# Editing a nanobody against an SRPBCC domain protein

A phenylalanine in a loop, just after two glycines, marks this site on an SRPBCC domain-containing protein from Acidimicrobiales.

Target sequence: MNIATCDRIIDAPVDVVWSLVSSADGVNDWMSVEAQVDLRPGGVITWTHQNGAVVAGEIVEVVPMRRLVFTYGWAKGGFPIEPGSTTVRLELEARGDSTLVTVVHDGFDSDELAATHTGGWSHFVGELDRAARSKGARP

Starting nanobody: QVQLVESGGGLVQPGRSLRLSCAASGYTISDDYVAWYRQAPGKQRELVASILASGSAYYADSVKGRFTISRDNGKNTVYLQMNSLKPEDTAVYYCNVFFRNYWGQGTQVTVSS

Here is the predicted structure of the unmutated complex.
């Protein structure tokens, strides 16, 4: 099964978590040093990791506060995964003051690439949790 | 506290070999995608080689056939064997845990006659 999966309950409301996944400034708080997010079907979603590697994608579906689906591949650096060849489904489910985040990333050509990206998503969803808790806590 | 420490750089003549080491402490790298980057003076940092947890490796075209990346998980260390060195290989070499944003401080490799 060539699928990367990750889930996590984040101690922040769904609107806070959504703001972090749905804009360039938001994505830069937990994933990237530079991002573009054109939040509409057919819009560009791309980001640059601190090591200079670039993920390139196109948004497939947007359901505010609930779901973002986009294609995914490595345009520069990273892994031998062509842009457009894999798909990420990001689901948010409100749990009172918390949010269940689920990532399903499929289309990989190998179980090893999927396992590696499961590790990556687990790390970055942890960073999303940190960023969401920080954004929800005002000085 | 996570640290990556590169070692093994130096000044060598063209055609010679060097072996770089990247030793991790404070973090176990055995399940991670680890990469070597290099940055030559006046150039952008570029990916040289990388290795998956399984040992499967990727190489930039400029180093294919000359460089070999490997890992020794018992020593929490990744290596870059650099054979047939050329002046164009002169750079500071960095190791990086790809998804963790962990970097070493770099080790200088200078290839010059």
């Amino acid at each position: 099964m060539n699928i990367a999966t990750c889930d996590r309950i984040i101690d922040a409301p769904v609107d806070v978590v959504w703001s972090l996944v749905s804009s360039a400034d938001g994505v830069n708080d937990w994933m990237s040093v530079e991002a573009q997010v054109d939040l509409r079907p057919g819009g560009v979603i791309t980001w640059t990791h601190q090591n200079g590697a670039v993920v390139a994608g196109e948004i497939v579906e947007v359901v505010p506060m609930r779901r973002l689906v986009f294609t995914y591949g490595w345009a520069k650096g990273g892994f031998p995964i062509e842009p457009g060849s894999t798909t990420v489904r990001l689901e948010l489910e409100a749990r009172g003051d918390s949010t269940l985040v689920t990532v399903v990333h499929d289309g990989f050509d190998s179980d090893e690439l999927a396992a590696t990206h499961t590790g990556g998503w687990s790390h970055f969803v942890g960073e999303l949790d940190r960023a969401a808790r920080s954004k929800g806590a005002r000085p | 506290q996570v640290q990556l420490v590169e070692s093994g750089g130096g000044l060598v003549q063209p055609g010679r070999s060097l072996r770089l080491s990247c030793a991790a402490s404070g973090y176990t790298i055995s399940d991670d995608y680890v990469a070597w980057y290099r940055q030559a003076p006046g150039k952008q940092r570029e990916l040289v080689a990388s290795i998956l947890a399984s040992g499967s490796a990727y190489y930039a075209d400029s180093v294919k056939g000359r460089f070999t990346i490997s890992r020794d998980n018992g020593k929490n260390t990744v290596y870059l064997q650099m054979n047939s060195l050329k002046p164009e290989d002169t750079a500071v070499y960095y190791c990086n845990v790809f998804f963790r944003n962990y970097w070493g401080q770099g080790t200088q490799v200078t290839v010059s006659s």

All structures and effects on binding here are computed, judged from a predicted interface rather than measured. Numbering runs sequentially along each chain and follows no antibody scheme.

At the start, the target's loop phenylalanine, Phe79, meets binder Tyr33 in CDR1, Leu52 in CDR2, and Phe98 and Phe99 in CDR3. Each variant is built on the baseline, the best design so far, and compared with it.

## Y33L + S54K + Y58I

Binder Tyr33 rests on target Phe79 and hydrogen-bonds to the Gly78 backbone. In CDR2, Ser54 bonds to target Glu112 through backbone and side chain, while Tyr58 makes no lasting contact. The variant is predicted to bind more tightly and becomes the baseline.

Leu33 gives up the hydrogen bond but touches target Phe79 and Thr116, Lys54 keeps the backbone bond, and Ile58 reaches target Pro80. Added nonpolar packing may outweigh the lost bonds, though no single edit can be credited.

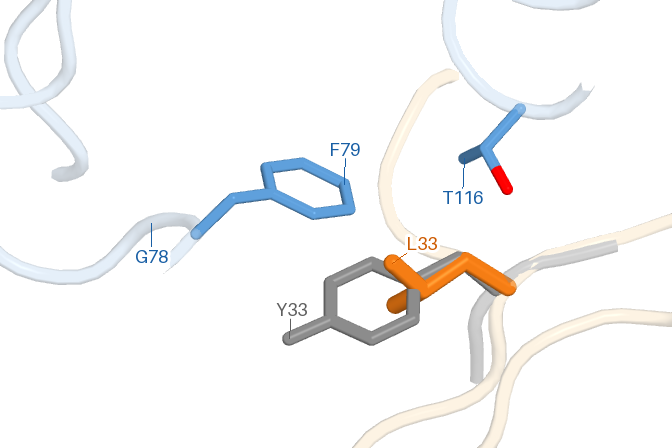
Y33L, with the old side chain gray, the new one orange, and target Gly78, Phe79 and Thr116 blue. The close-ups each come from a single predicted structure, whose polar contacts are dashed; the text goes by what most predictions agree on, which may be fewer bonds.

## A53P + F98Y + F99D

Binder Ala53 grazes target Glu112. Phe98 lies against target Asn51, Ala53, Trp74, Gly78 and Phe79, and Phe99 against Trp74, Phe79, Gly120 and Phe124. This variant is predicted to bind far more weakly.

No reliable pose emerges. Burying a charged aspartate among aromatic rings is a plausible cost, although the proline and tyrosine may contribute.

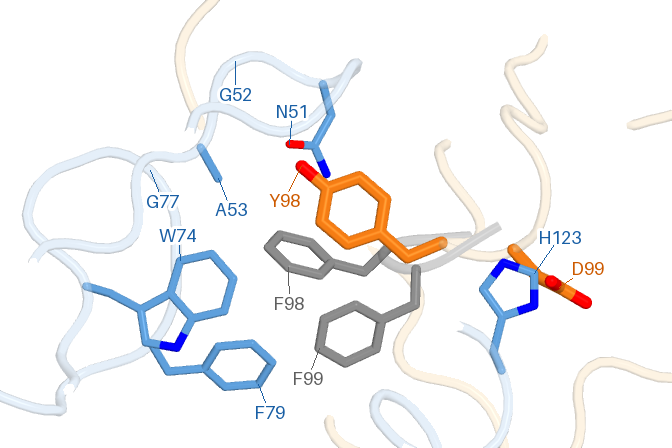
F98Y + F99D laid onto the baseline pose, near target Asn51, Trp74, Phe79 and His123.

## L52Y + K54N + S56R

All three CDR2 residues contact target Glu112: Leu52 by packing, Lys54 and Ser56 with hydrogen bonds. Leu52 also touches target Phe79. The prediction is weaker binding.

The pose shifts, with Tyr52 on target Gly119, Arg56 bonded to the Asp111 backbone, and Asn54 disengaged. Binder Phe99 loses target Trp74 and Phe79, which may cost more than the new packing by binder Leu47 and Ile58 returns.

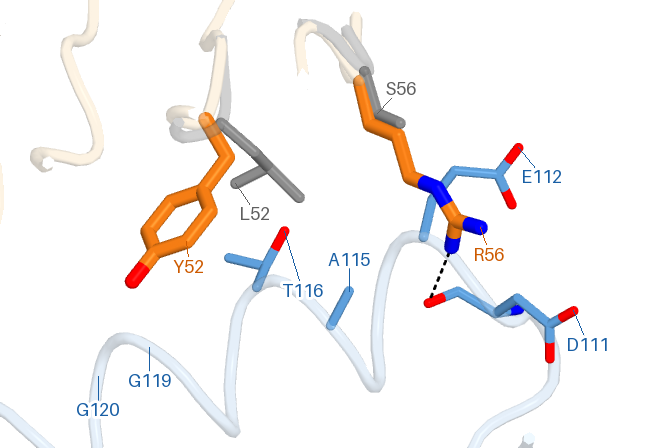
L52Y + S56R with the old binder laid onto the new pose, near target Asp111, Glu112 and Gly119.

## F98L + F99Y

Both CDR3 phenylalanines press against target Trp74 and Phe79. With them replaced, the nanobody is predicted to bind much more weakly.

Its placement becomes uncertain. Leucine offers less surface and tyrosine adds a hydroxyl that needs a partner, so even these mild edits may spoil the fit.

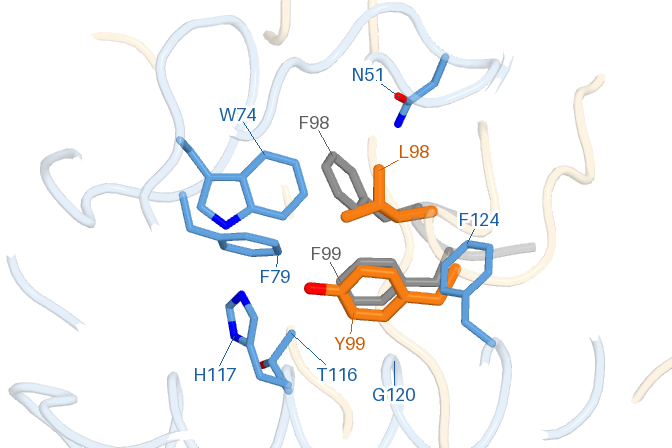
F98L + F99Y beside target Asn51, Trp74, Phe79 and Phe124.

## L33A + S56T

Leu33 touches target Phe79 and Thr116, and Ser56 bonds to target Glu112 through backbone and hydroxyl. The pair is predicted to bind far more tightly, and both edits carry forward.

Ala33 retains only the Phe79 contact, and Thr56 only the side-chain bond. These contacts do not explain the gain, though branched threonine might steady CDR2.

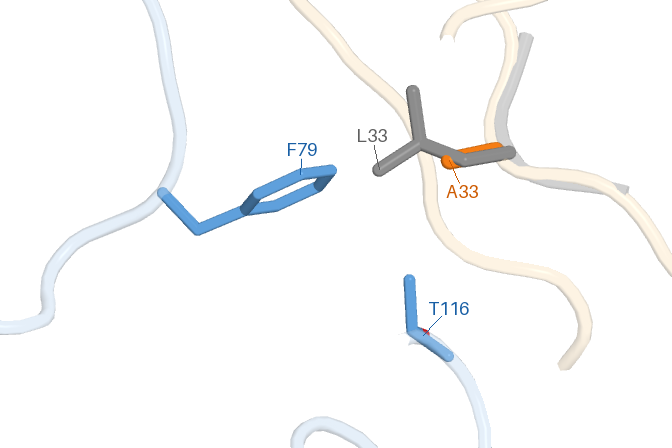
L33A beside target Phe79 and Thr116.

## F98L + F99L + N101Q

Phe98 contacts target Asn51, Ala53, Trp74, Gly78 and Phe79, while Phe99 spans from target His49 and Trp74 to Phe124. Asn101 bonds to target Gln50. Much weaker binding is predicted.

Leu98 keeps only Phe79. Leu99 still reaches Trp74 and Phe79 but loses His49, Phe124 and a backbone bond to target His123, and Gln101 bonds to the Asn51 backbone instead. The leucines probably fill this aromatic patch less well than flat rings.

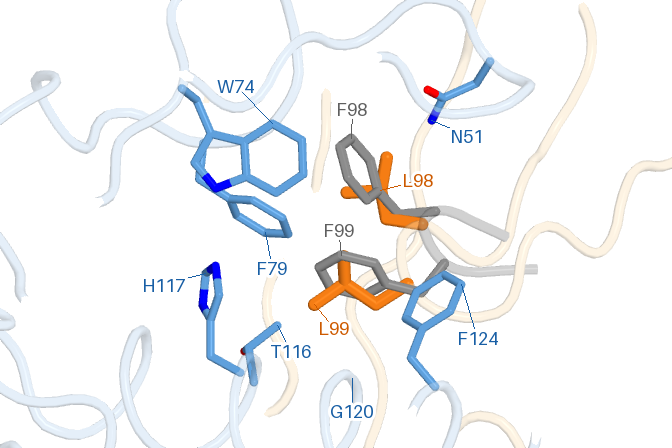
F98L + F99L among target Trp74, Phe79, Thr116, His117 and Gly120.

## L52V + N96F + F99E

Leu52 sits against target Phe79 and Glu112, Asn96 in CDR3 hydrogen-bonds to target Asn51, and Phe99 occupies the aromatic patch. The variant is predicted to bind far more weakly.

It has no dependable pose. Glutamate would bring charge into largely nonpolar surroundings, and the Phe96 ring cannot replace an amide's hydrogen bond, so either could be responsible.

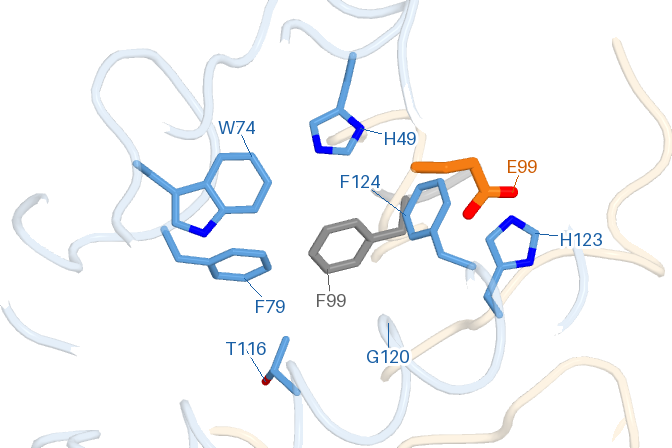
F99E with target His49, Trp74, Phe79, His123 and Phe124.

## L52N + F98W + R100L

Leu52 and Phe98 share target Phe79, and Arg100 in CDR3 leans on target His123. Predicted binding is much weaker.

The nanobody docks differently: Asn52 bonds to target Glu127, Leu100 skims Asn51 and Gly78, and Trp98 lies on the target helix at Gly119, Gly120, His123 and Phe124. Tryptophan may be too large for the original niche, but its effect is not isolated.

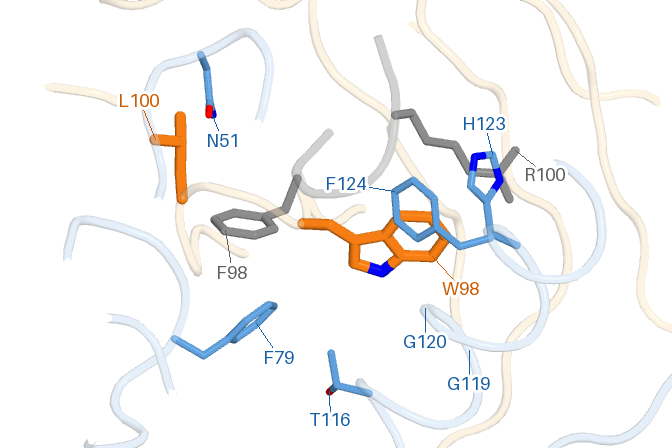
F98W + R100L with target Asn51, Phe79, Gly119, His123 and Phe124.

## A33L + G55H + N101S

Ala33 touches target Phe79, the backbone of Gly55 in CDR2 bonds to target Glu112, and Asn101 bonds to target Gln50. This combination is predicted to bind more tightly and becomes the baseline.

The pose shifts. Leu33 regains target Thr116, His55 has no stable partner, and Ser101 nestles against target Gln50 and Asn51, bonding to the latter's backbone. Framework Tyr37 gains a bond to the target's Gly77 backbone, while binder Leu52 leaves Phe79. The new bonds to the target backbone may underlie the improvement.

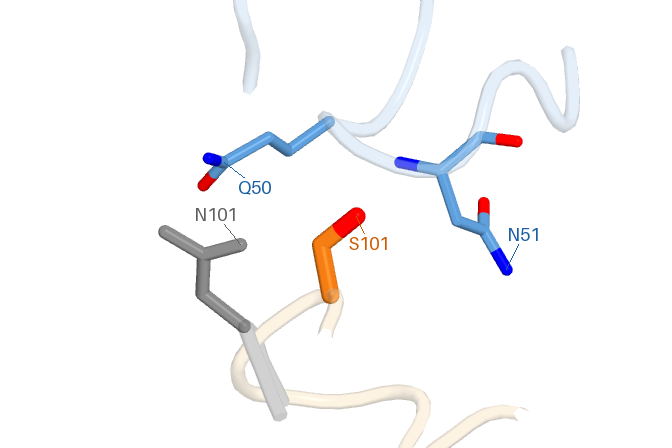
N101S beside target Gln50 and Asn51.

## S50H + T56I + F99M

In CDR2, Ser50 touches target Phe79, and Thr56 touches Glu112 and Ala115. Phe99 now rests on target Gly120, His123 and Phe124. The edited nanobody is predicted to bind far more weakly.

No pose can be trusted. Histidine may crowd Phe79, and flexible methionine may cover the helix less well than a ring.

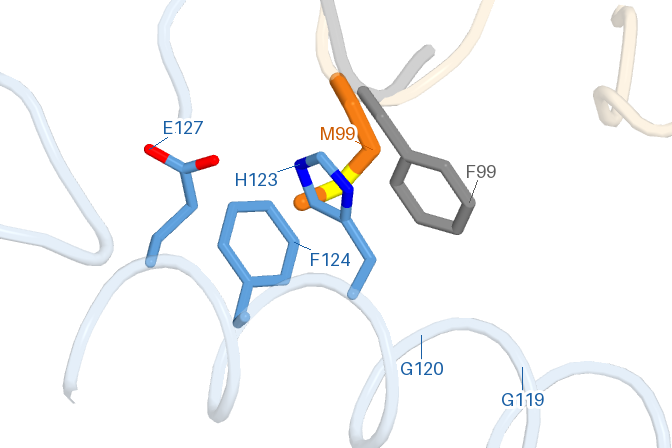
F99M laid onto the baseline pose, near target Gly120, His123 and Phe124.

## L33F + Y59R

Leu33 contacts target Phe79 and Thr116, while Tyr59 in CDR2 only brushes target Pro80. Binding is predicted to weaken sharply.

Without a reliable pose, the cause is unclear. A rigid ring at 33 might not fit the shifted interface, or Tyr59 might support the nanobody's own structure.

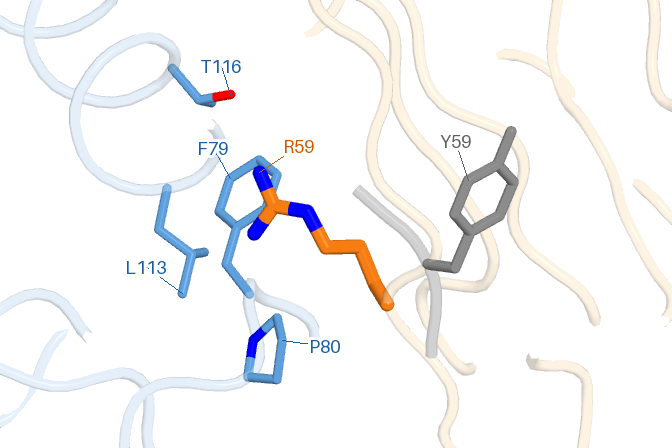
Y59R laid onto the baseline pose, with target Phe79, Pro80 and Leu113.

## I58V + Y59W + F98Y

Ile58 fits against target Phe79, Pro80, Glu112 and Leu113, with Tyr59 at the rim. Phe98 sits among target His49, Asn51, Ala53, Trp74 and Phe79. The variant is predicted to bind much more weakly.

The complex is poorly defined. Both variants carrying Tyr98 fare badly, which suggests that its hydroxyl is unwelcome, although neither tests it alone. Valine may also thin the packing at 58.

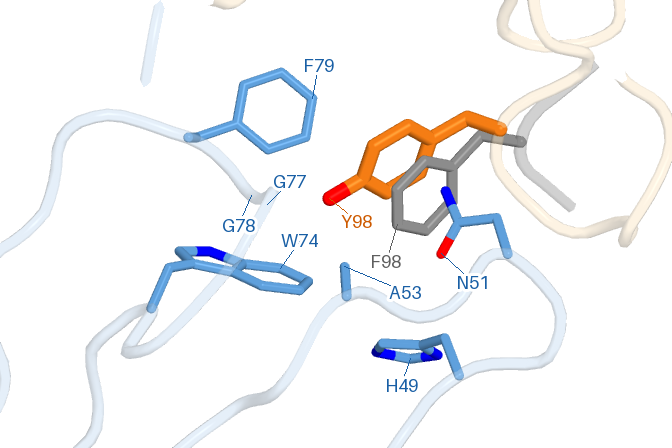
F98Y among target His49, Asn51, Ala53, Trp74 and Phe79.

## L52I + F98N + F99L

Leu52 touches target Thr116, Phe98 fills the niche beside target Trp74, and Phe99 covers the helix near target Phe124. Far weaker binding is predicted.

Ile52 keeps Thr116 and adds target Gly119. Asn98 moves out to target His123, while Leu99 enters the niche and forms backbone bonds with target Gln50 and Asn51. Binder Ser101 loses Asn51. The rearranged loop apparently cannot make up for two missing rings.

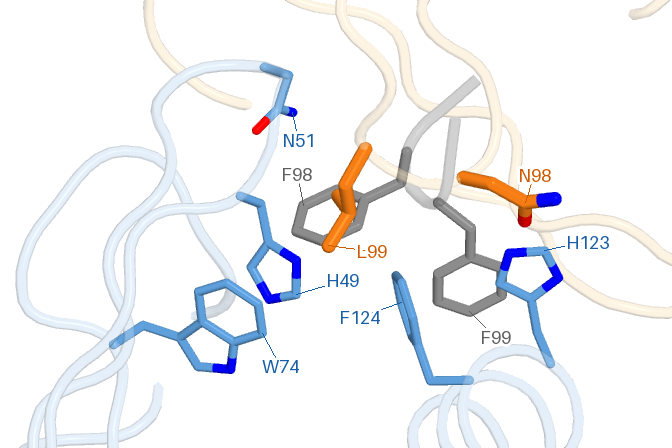
F98N + F99L with the old binder laid onto the new pose, near target His49, Trp74 and His123.

## R100Y + S101M

Arg100 makes only glancing contact with target Gln50, whereas Ser101 bonds to the target's Asn51 backbone. This pair is predicted to bind far more weakly.

The nanobody adopts another pose, with Met101 on target Phe79, Glu112 and Leu113, and Tyr100 just reaching Asn51 and Gly78. Losing the small hydroxyl and adding bulk probably dislodges CDR3.

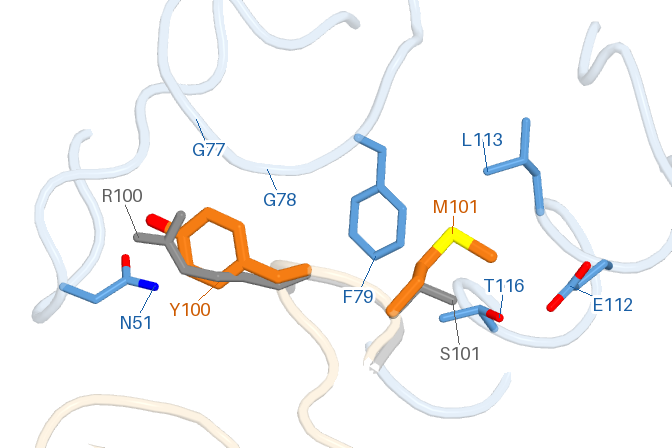
R100Y + S101M with the old binder laid onto the new pose, near target Asn51, Phe79, Glu112 and Leu113.

## L33Y + I58Y + S101N

Leu33 and Ile58 both contact target Phe79, and Ser101 holds target Asn51. Restoring the starting residues at all three is predicted to weaken binding greatly.

No convincing pose is found. Since the starting design accommodates these larger side chains, their fit may depend on the other edits made since.

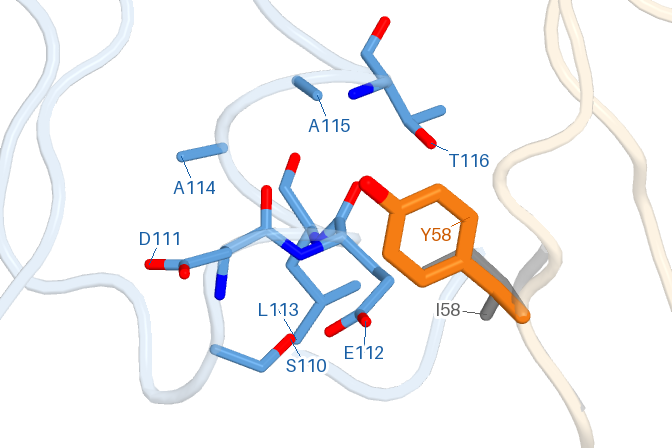
I58Y laid onto the baseline pose, beside target Glu112, Leu113 and Thr116.

## The resulting design

The best design carries Y33L + S54K + G55H + S56T + Y58I + N101S. It has a confidently modelled interface and is predicted to bind far more tightly than the start.

Final sequence: QVQLVESGGGLVQPGRSLRLSCAASGYTISDDLVAWYRQAPGKQRELVASILAKHTAIYADSVKGRFTISRDNGKNTVYLQMNSLKPEDTAVYYCNVFFRSYWGQGTQVTVSS

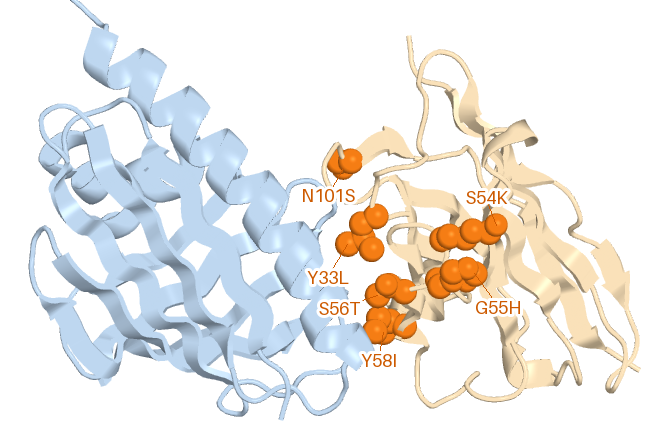
The final complex, with the target pale blue, the binder pale orange, and side chains that differ from the start as orange spheres.

## What this target wants

The predictions favor phenylalanine at binder positions 98 and 99, one ring beside target Trp74 and Phe79, the other on the helix at Gly120, His123 and Phe124. Every variant replacing either is predicted to bind far more weakly, though each includes other edits.

Around target Phe79, they favor aliphatic or small binder side chains: Leu33, Leu47, Ser50 and Ile58. Alanine also serves at 33, and its merit against leucine is unresolved. Binder Leu52 and Thr56 add compact packing along the target helix from Glu112 to Thr116.

At target Asn51, the favored partners are polar: binder Tyr37, Asn96 and a small Ser101 supply hydrogen bonds, with framework Trp103 packed alongside.

The predictions argue against charge at binder position 99, a change of size or polarity at 98, aromatic rings at 33 and 58, and extra bulk at 50 and 101. Because the edits come in groups, these preferences are inferences from recurring patterns and modelled contacts.